Scientist: How does a binder cover exposed leucine, methionine and valine side chains while also satisfying the charges and backbone groups around them? That is the problem at this site on a copper resistance CopC family protein from a candidate division NC10 bacterium.

The target is: MSPRALRLALAVAAGIIWACETGIPPAQGHAIILESEPRQDATVATPKRLVLRFNSRLEKPLCSVQLVGGPRQRPVALLRPEADAAPDTLAYPLPPLEPGSYKVRWKVMAADGHVTEGAVPFTVTGAAPAQK

The starting nanobody is: QVQLVESGGGSVQPGESLRLSCQASGRISRLYIMAWYRQAPGKQRELVARIARDGRTYYGDSAWGRFTISRDNTRNTVYLQMTSLNVEDTAVYYCNGIRAIRGDWLEILDYWGRGTQVTVSS

The predicted pose of the binder on its target:
Amino acid sequence: MSPRALRLALAVAAGIIWACETGIPPAQGHAIILESEPRQDATVATPKRLVLRFNSRLEKPLCSVQLVGGPRQRPVALLRPEADAAPDTLAYPLPPLEPGSYKVRWKVMAADGHVTEGAVPFTVTGAAPAQK
Amino acid sequence: QVQLVESGGGSVQPGESLRLSCQASGRISRLYIMAWYRQAPGKQRELVARIARDGRTYYGDSAWGRFTISRDNTRNTVYLQMTSLNVEDTAVYYCNGIRAIRGDWLEILDYWGRGTQVTVSS
Repeated sequence: MSPRALRLALAVAAGIIWACETGIPPAQGHAIILESEPRQDATVATPKRLVLRFNSRLEKPLCSVQLVGGPRQRPVALLRPEADAAPDTLAYPLPPLEPGSYKVRWKVMAADGHVTEGAVPFTVTGAAPAQK
Repeated sequence: QVQLVESGGGSVQPGESLRLSCQASGRISRLYIMAWYRQAPGKQRELVARIARDGRTYYGDSAWGRFTISRDNTRNTVYLQMTSLNVEDTAVYYCNGIRAIRGDWLEILDYWGRGTQVTVSS
């Protein structure tokens, strides 16, 4: 059993059990990021896509993703989101990225209306020489 | 500016039905989500139902199986059909509309009506 699968199962079960035992209703609708490409804190050479997958369906018109980074730590214009991504997933093709540190900022609305935010840092080592 | 006006509240007996309406005015063609919330005395405001512009719905636990949300985008109106009402459904019901403004970062704007009282008593 992988550590991630075990932690995910325990977290869900523990949340339900504690809410029932304390009389507090379980938290509902908060989108929790389950995985990302690039992964958090990963070092990658030539990332082609940015993918964020959540634990619930998203209201995609009310979601936002921003990428900041590179040698000047500036916003990177994301291309149009991939229209065929699953309802729980935000996906973007990436332009060529210069080597450097990057941070994905995300803000999503889950199907029940809760809004959550987070970040995914990663590093690019470069796939081609900078020409700028 | 958007204004939301609820109607259809009132007093009913347990087991009866009510239909709430919320008409939006102003520049509301951009409301992606419309919703009903309620707040009973001494309780926190809770989601009853949501409906997206494309008709997708979400229901809170209190509404499951008894309430139906619907939306008429031509009239800028959202409805809540409530059936099998019980005393625990007594609350002020609020209409909510959600708009997104795109810029460097997404801004989510909420609009709220003043509420309509629903009272269920014998």

Colleague: All structures and binding effects here are predicted rather than measured. Numbering runs sequentially along each chain, without an antibody scheme. Each step builds on the incumbent, the best design so far.

Scientist: What does p.Tyr58Leu do in CDR2?

Colleague: It is predicted to be harmless, but is not kept. Tyrosine rests against target Ala111 and Asp112, while leucine reaches only Asp112. Binder Arg50 also loses some packing, apparently at little cost.

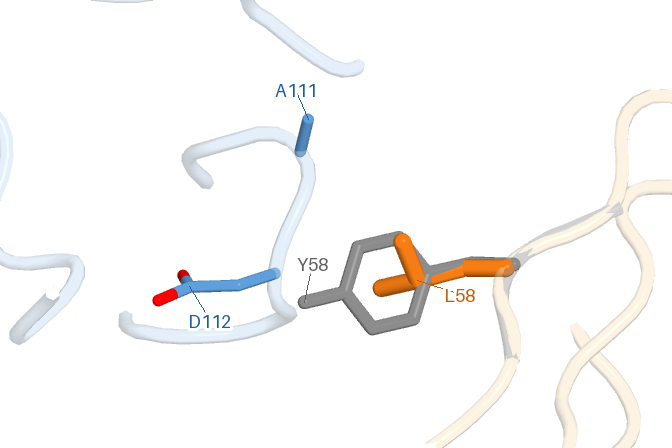
The p.Tyr58Leu edit near target Ala111 and Asp112, with the old binder overlaid on the new pose, the old side chain gray, the new orange and target residues blue. The close-ups each come from a single predicted structure, whose polar contacts are dashed; the text counts only contacts that most of the models share.

Scientist: And next door, p.Thr57Arg?

Colleague: Also harmless in the prediction, so the incumbent stays. Threonine only grazes the target's Arg57, and the new arginine finds no lasting partner.

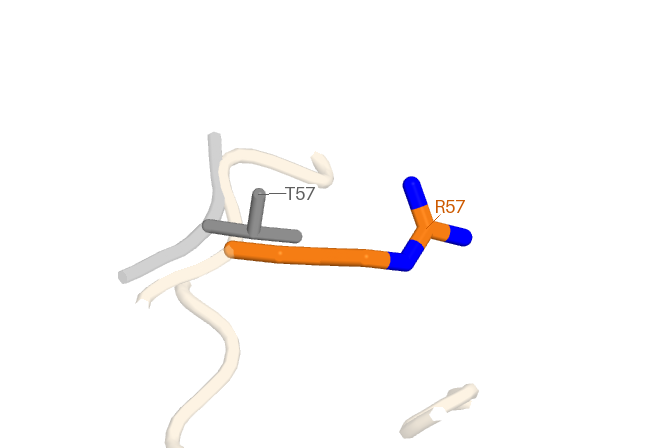
The p.Thr57Arg edit, with no target residue close enough to draw.

Scientist: What about p.Arg56Leu in the same loop?

Colleague: It is predicted to be harmless and is not adopted. Arginine forms a salt bridge with target Glu59 but sits near the positive target Arg57. Leucine gives up the bridge and packs against that arginine, so lost attraction and relieved repulsion may cancel.

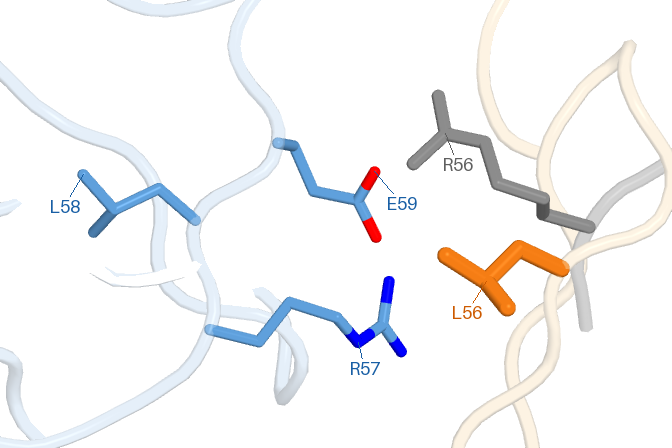
The p.Arg56Leu edit beside target Arg57, Leu58 and Glu59.

Scientist: How does p.Ala100Gly fare in CDR3?

Colleague: It is predicted to be helpful, giving a new incumbent. Alanine brushes target Pro61 and Leu62, glycine only Leu62, and binder Trp105 gains packing against target Val65. Glycine's small size or flexibility may let the loop settle better.

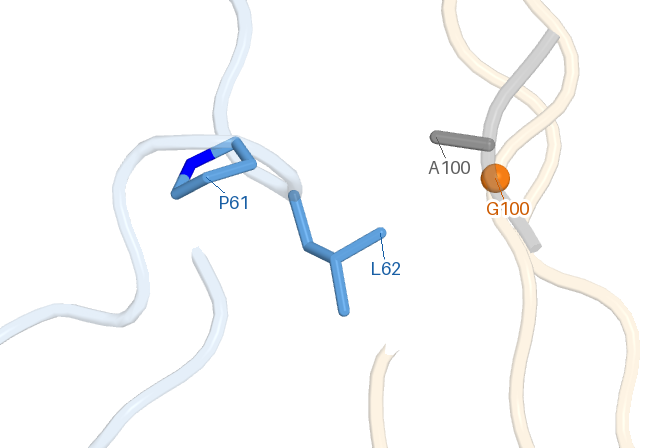
The p.Ala100Gly edit beside target Pro61 and Leu62.

Scientist: Back in CDR2, what comes of p.Arg50Lys?

Colleague: This edit is predicted to be harmful, so arginine stays. Both side chains form a salt bridge with target Glu59, hydrogen-bond to the target's Ala111 backbone and lie against its Asp112 and Gly113. Lysine even adds packing against Ala111, so the contacts don't explain the loss.

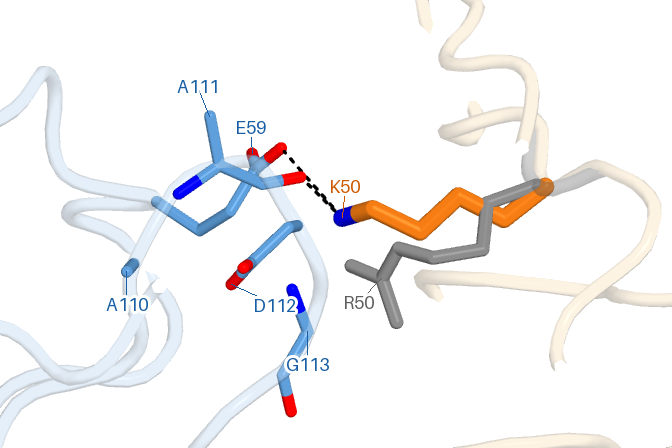
The p.Arg50Lys edit near target Glu59 and Ala110 through Gly113, with the old binder overlaid on the new pose.

Scientist: What about p.Ile108Ala in CDR3?

Colleague: It is predicted to be very harmful and is dropped. Isoleucine covers target Met109 and Val115, a hydrophobic patch that alanine is probably too short to reach. The variant cannot be placed reliably, so its contacts are unknown.

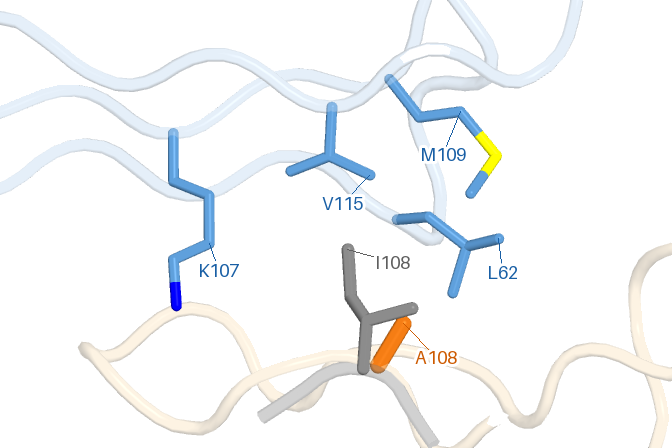
The p.Ile108Ala variant laid onto the earlier pose, near target Leu62, Lys107, Met109 and Val115.

Scientist: And p.Tyr32Phe + p.Arg102Lys, in CDR1 and CDR3?

Colleague: Together they are predicted to be harmful, and neither is kept. Binder Tyr32 hydrogen-bonds to target Glu59 and packs against it, Pro61 and Leu62. Phenylalanine, lacking the hydroxyl, holds no stable contact. Binder Arg102 hydrogen-bonds to the backbone of target Pro61 and Cys63, whereas lysine only skims Pro61. Either edit could be responsible.

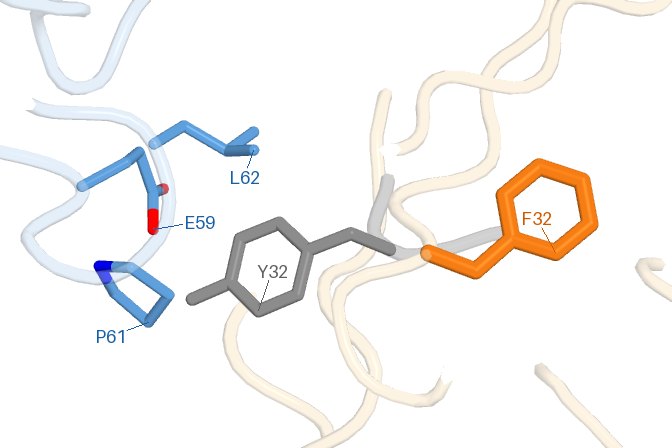
The p.Tyr32Phe edit beside target Glu59, Pro61 and Leu62.

Scientist: How about p.Arg56Tyr + p.Leu106Val, in CDR2 and CDR3?

Colleague: This step is predicted to be helpful, and both edits join the incumbent. Tyrosine packs against target Arg57, removing both the like-charge pairing and the bridge to target Glu59. Leucine lies across target Leu62, Cys63 and Ser64. Valine packs only against Leu62, but keeps the backbone hydrogen bond to target Lys107 and adds one to Ser64, perhaps because it favors an extended backbone.

Binder Tyr32 and Asp54 also gain polar contacts with target Arg57, while binder Arg50, Asp104 and Trp105 each lose an interaction. Neither edit can take the credit alone.

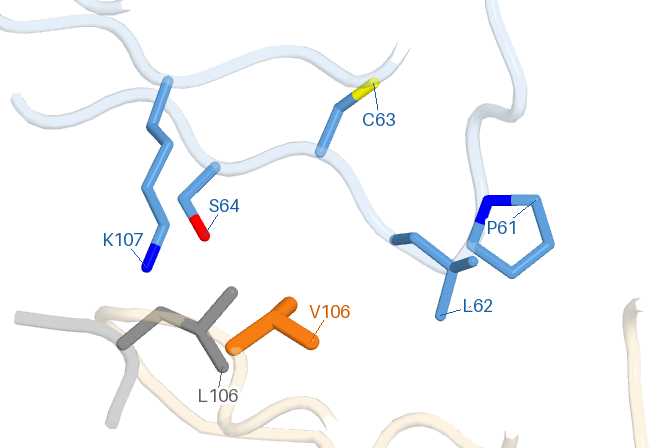
The p.Leu106Val edit beside target Pro61 through Ser64 and Lys107.

Scientist: What does p.Ile108Leu do in CDR3?

Colleague: It is predicted to be very harmful, so isoleucine remains. Leucine loses the contact with target Met109, the pose shifts, and binder Trp105 comes away from target Gln66 and Arg105. Since leucine and isoleucine are isomers, branching seems to matter as well as hydrophobic bulk.

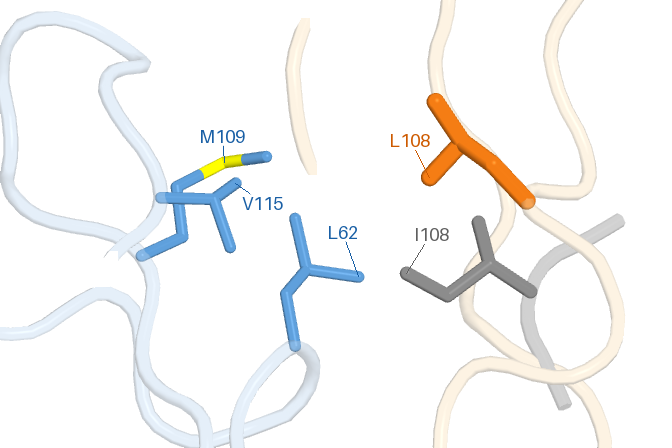
The p.Ile108Leu edit near target Leu62, Met109 and Val115.

Scientist: And p.Arg30Ser in CDR1?

Colleague: Harmless, by prediction, and the incumbent stands. Neither side chain engages the target consistently. Binder Arg102 loses its hydrogen bond to the target's Pro61 backbone without evident cost.

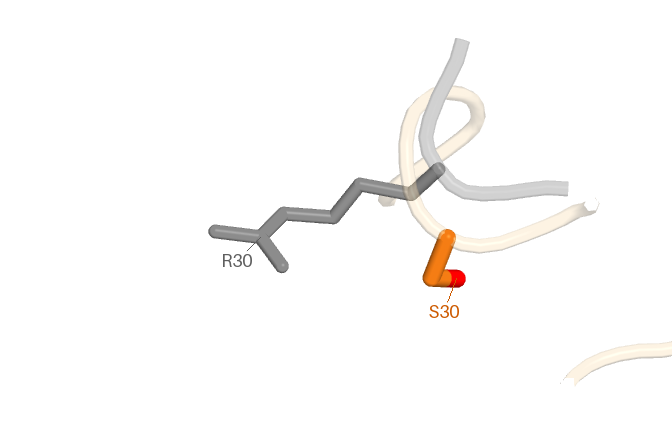
The p.Arg30Ser edit, with no target residue within drawing distance.

Scientist: What happens with p.Asp54Glu in CDR2?

Colleague: It is predicted to be harmless, but is not carried forward. The longer acid loses the salt bridge to target Arg57, and binder Tyr32 loses its hydrogen bond there. Binder Arg50 regains its bridge to target Glu59, which may compensate.

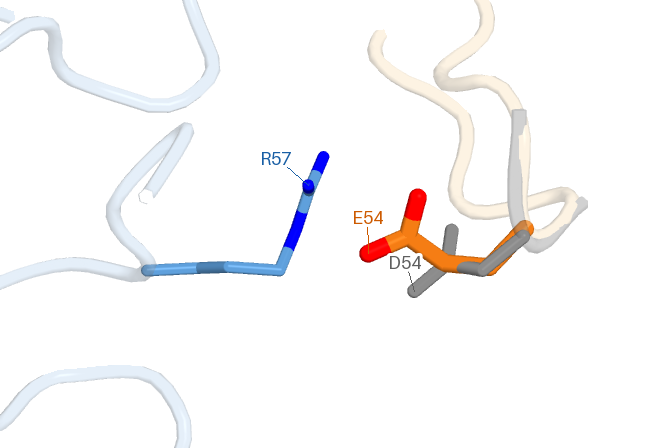
The p.Asp54Glu edit near target Arg57.

Scientist: How does p.Val106Glu fare in CDR3?

Colleague: The prediction is that it is very harmful, so valine stays. Packing against target Leu62 and backbone hydrogen bonds to target Ser64 and Lys107 vanish as the pose shifts. Burying a carboxylate against leucine is probably too costly, even with a lysine nearby.

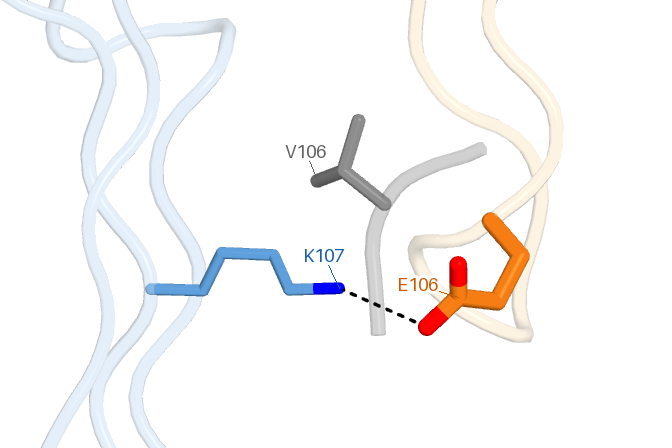
The p.Val106Glu edit near target Lys107, with the old binder overlaid on the new pose.

Scientist: And p.Asp104Ile in that loop?

Colleague: It is predicted to be harmless, leaving the incumbent unchanged. Aspartate lightly touches target Ser64, Val65 and Gln66. Isoleucine packs against Gln66, but that polar neighbor may offer little hydrophobic reward.

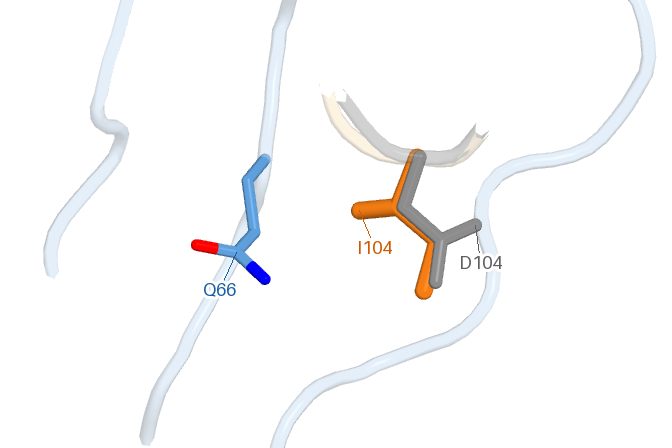
The p.Asp104Ile edit beside target Gln66.

Scientist: What about p.Arg102Gly, also in CDR3?

Colleague: That is predicted to be helpful, and the variant becomes the incumbent. Arginine's hydrogen bond to the target's Pro61 backbone goes, and glycine makes no lasting contact. However, binder Asp104 now packs against and hydrogen-bonds to target Gln66, suggesting that a more flexible loop seats its other residues better.

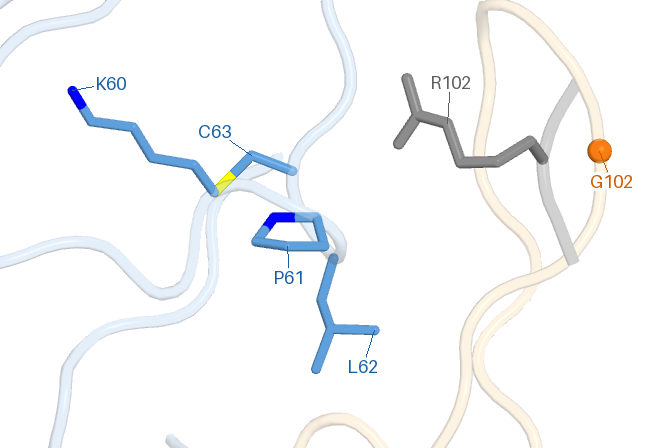
The p.Arg102Gly edit near target Lys60 through Cys63.

Scientist: What does p.Gly100Pro do nearby?

Colleague: It is predicted to be harmful and is set aside. Proline packs against target Pro61 and Leu62, where glycine merely brushes Leu62, but binder Tyr32 loses its hydrogen bond to target Arg57. Restricting the backbone may cost more than the packing repays.

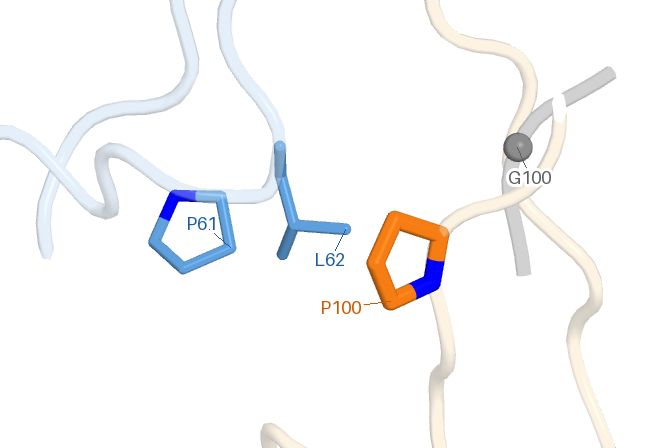
The p.Gly100Pro edit beside target Pro61 and Leu62.

Scientist: And p.Asp54Glu + p.Arg99Lys, in CDR2 and CDR3?

Colleague: The pair is predicted to be very harmful and is discarded. In the incumbent, Asp54 forms a salt bridge with target Arg57, and binder Arg99 grazes target Leu62. The variant has no trustworthy pose to compare. Since p.Asp54Glu alone appears harmless in an earlier incumbent, suspicion falls on p.Arg99Lys or the combination.

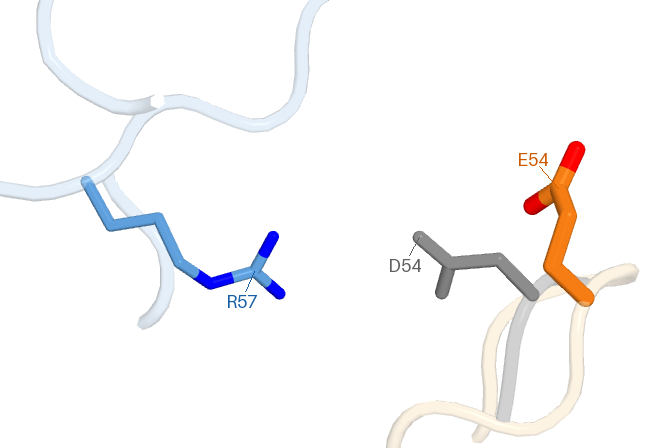
The p.Asp54Glu edit of this pair, near target Arg57.

Scientist: Which design is best overall?

Colleague: The one carrying p.Arg56Tyr + p.Ala100Gly + p.Arg102Gly + p.Leu106Val. It is predicted to be far better than the start, with moderate confidence in its interface.

Its sequence is: QVQLVESGGGSVQPGESLRLSCQASGRISRLYIMAWYRQAPGKQRELVARIARDGYTYYGDSAWGRFTISRDNTRNTVYLQMTSLNVEDTAVYYCNGIRGIGGDWVEILDYWGRGTQVTVSS

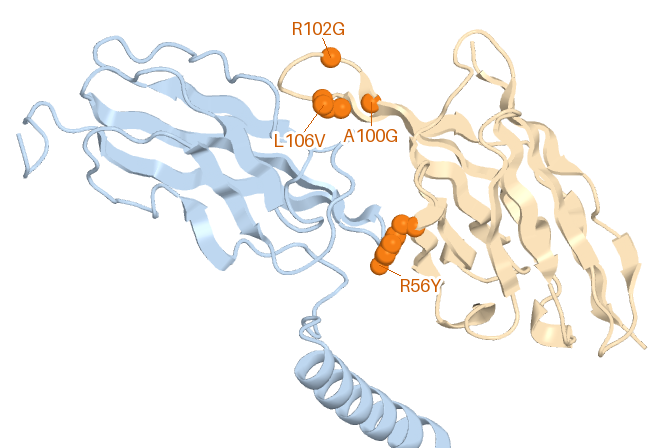
The final complex, with the target pale blue, the binder pale orange and side chains that differ from the start as orange spheres.

Scientist: So what does this target want from a binder?

Colleague: The predictions favor a closely fitting, hydrophobic CDR3: Ile108 against target Met109, Val106 against target Leu62 with backbone hydrogen bonds to the target's strands, and Trp105, never itself varied, lying across those strands. Glycines at binder positions 100 and 102 seem to help that fit.

At the polar edge, they favor keeping binder Tyr32 beside target Glu59 and binder Arg50 on the target's Ala111 backbone. Binder Tyr56 and Asp54 meet target Arg57, though those positions tolerate some change, as do binder positions 30, 57, 58 and 104.

In the binder, the predictions argue against shortening or rebranching Ile108, an acid at 106, proline at 100 and lysine at 50. They also disfavor the pairs p.Tyr32Phe + p.Arg102Lys and p.Asp54Glu + p.Arg99Lys, so chemical similarity alone is a poor guide at this site.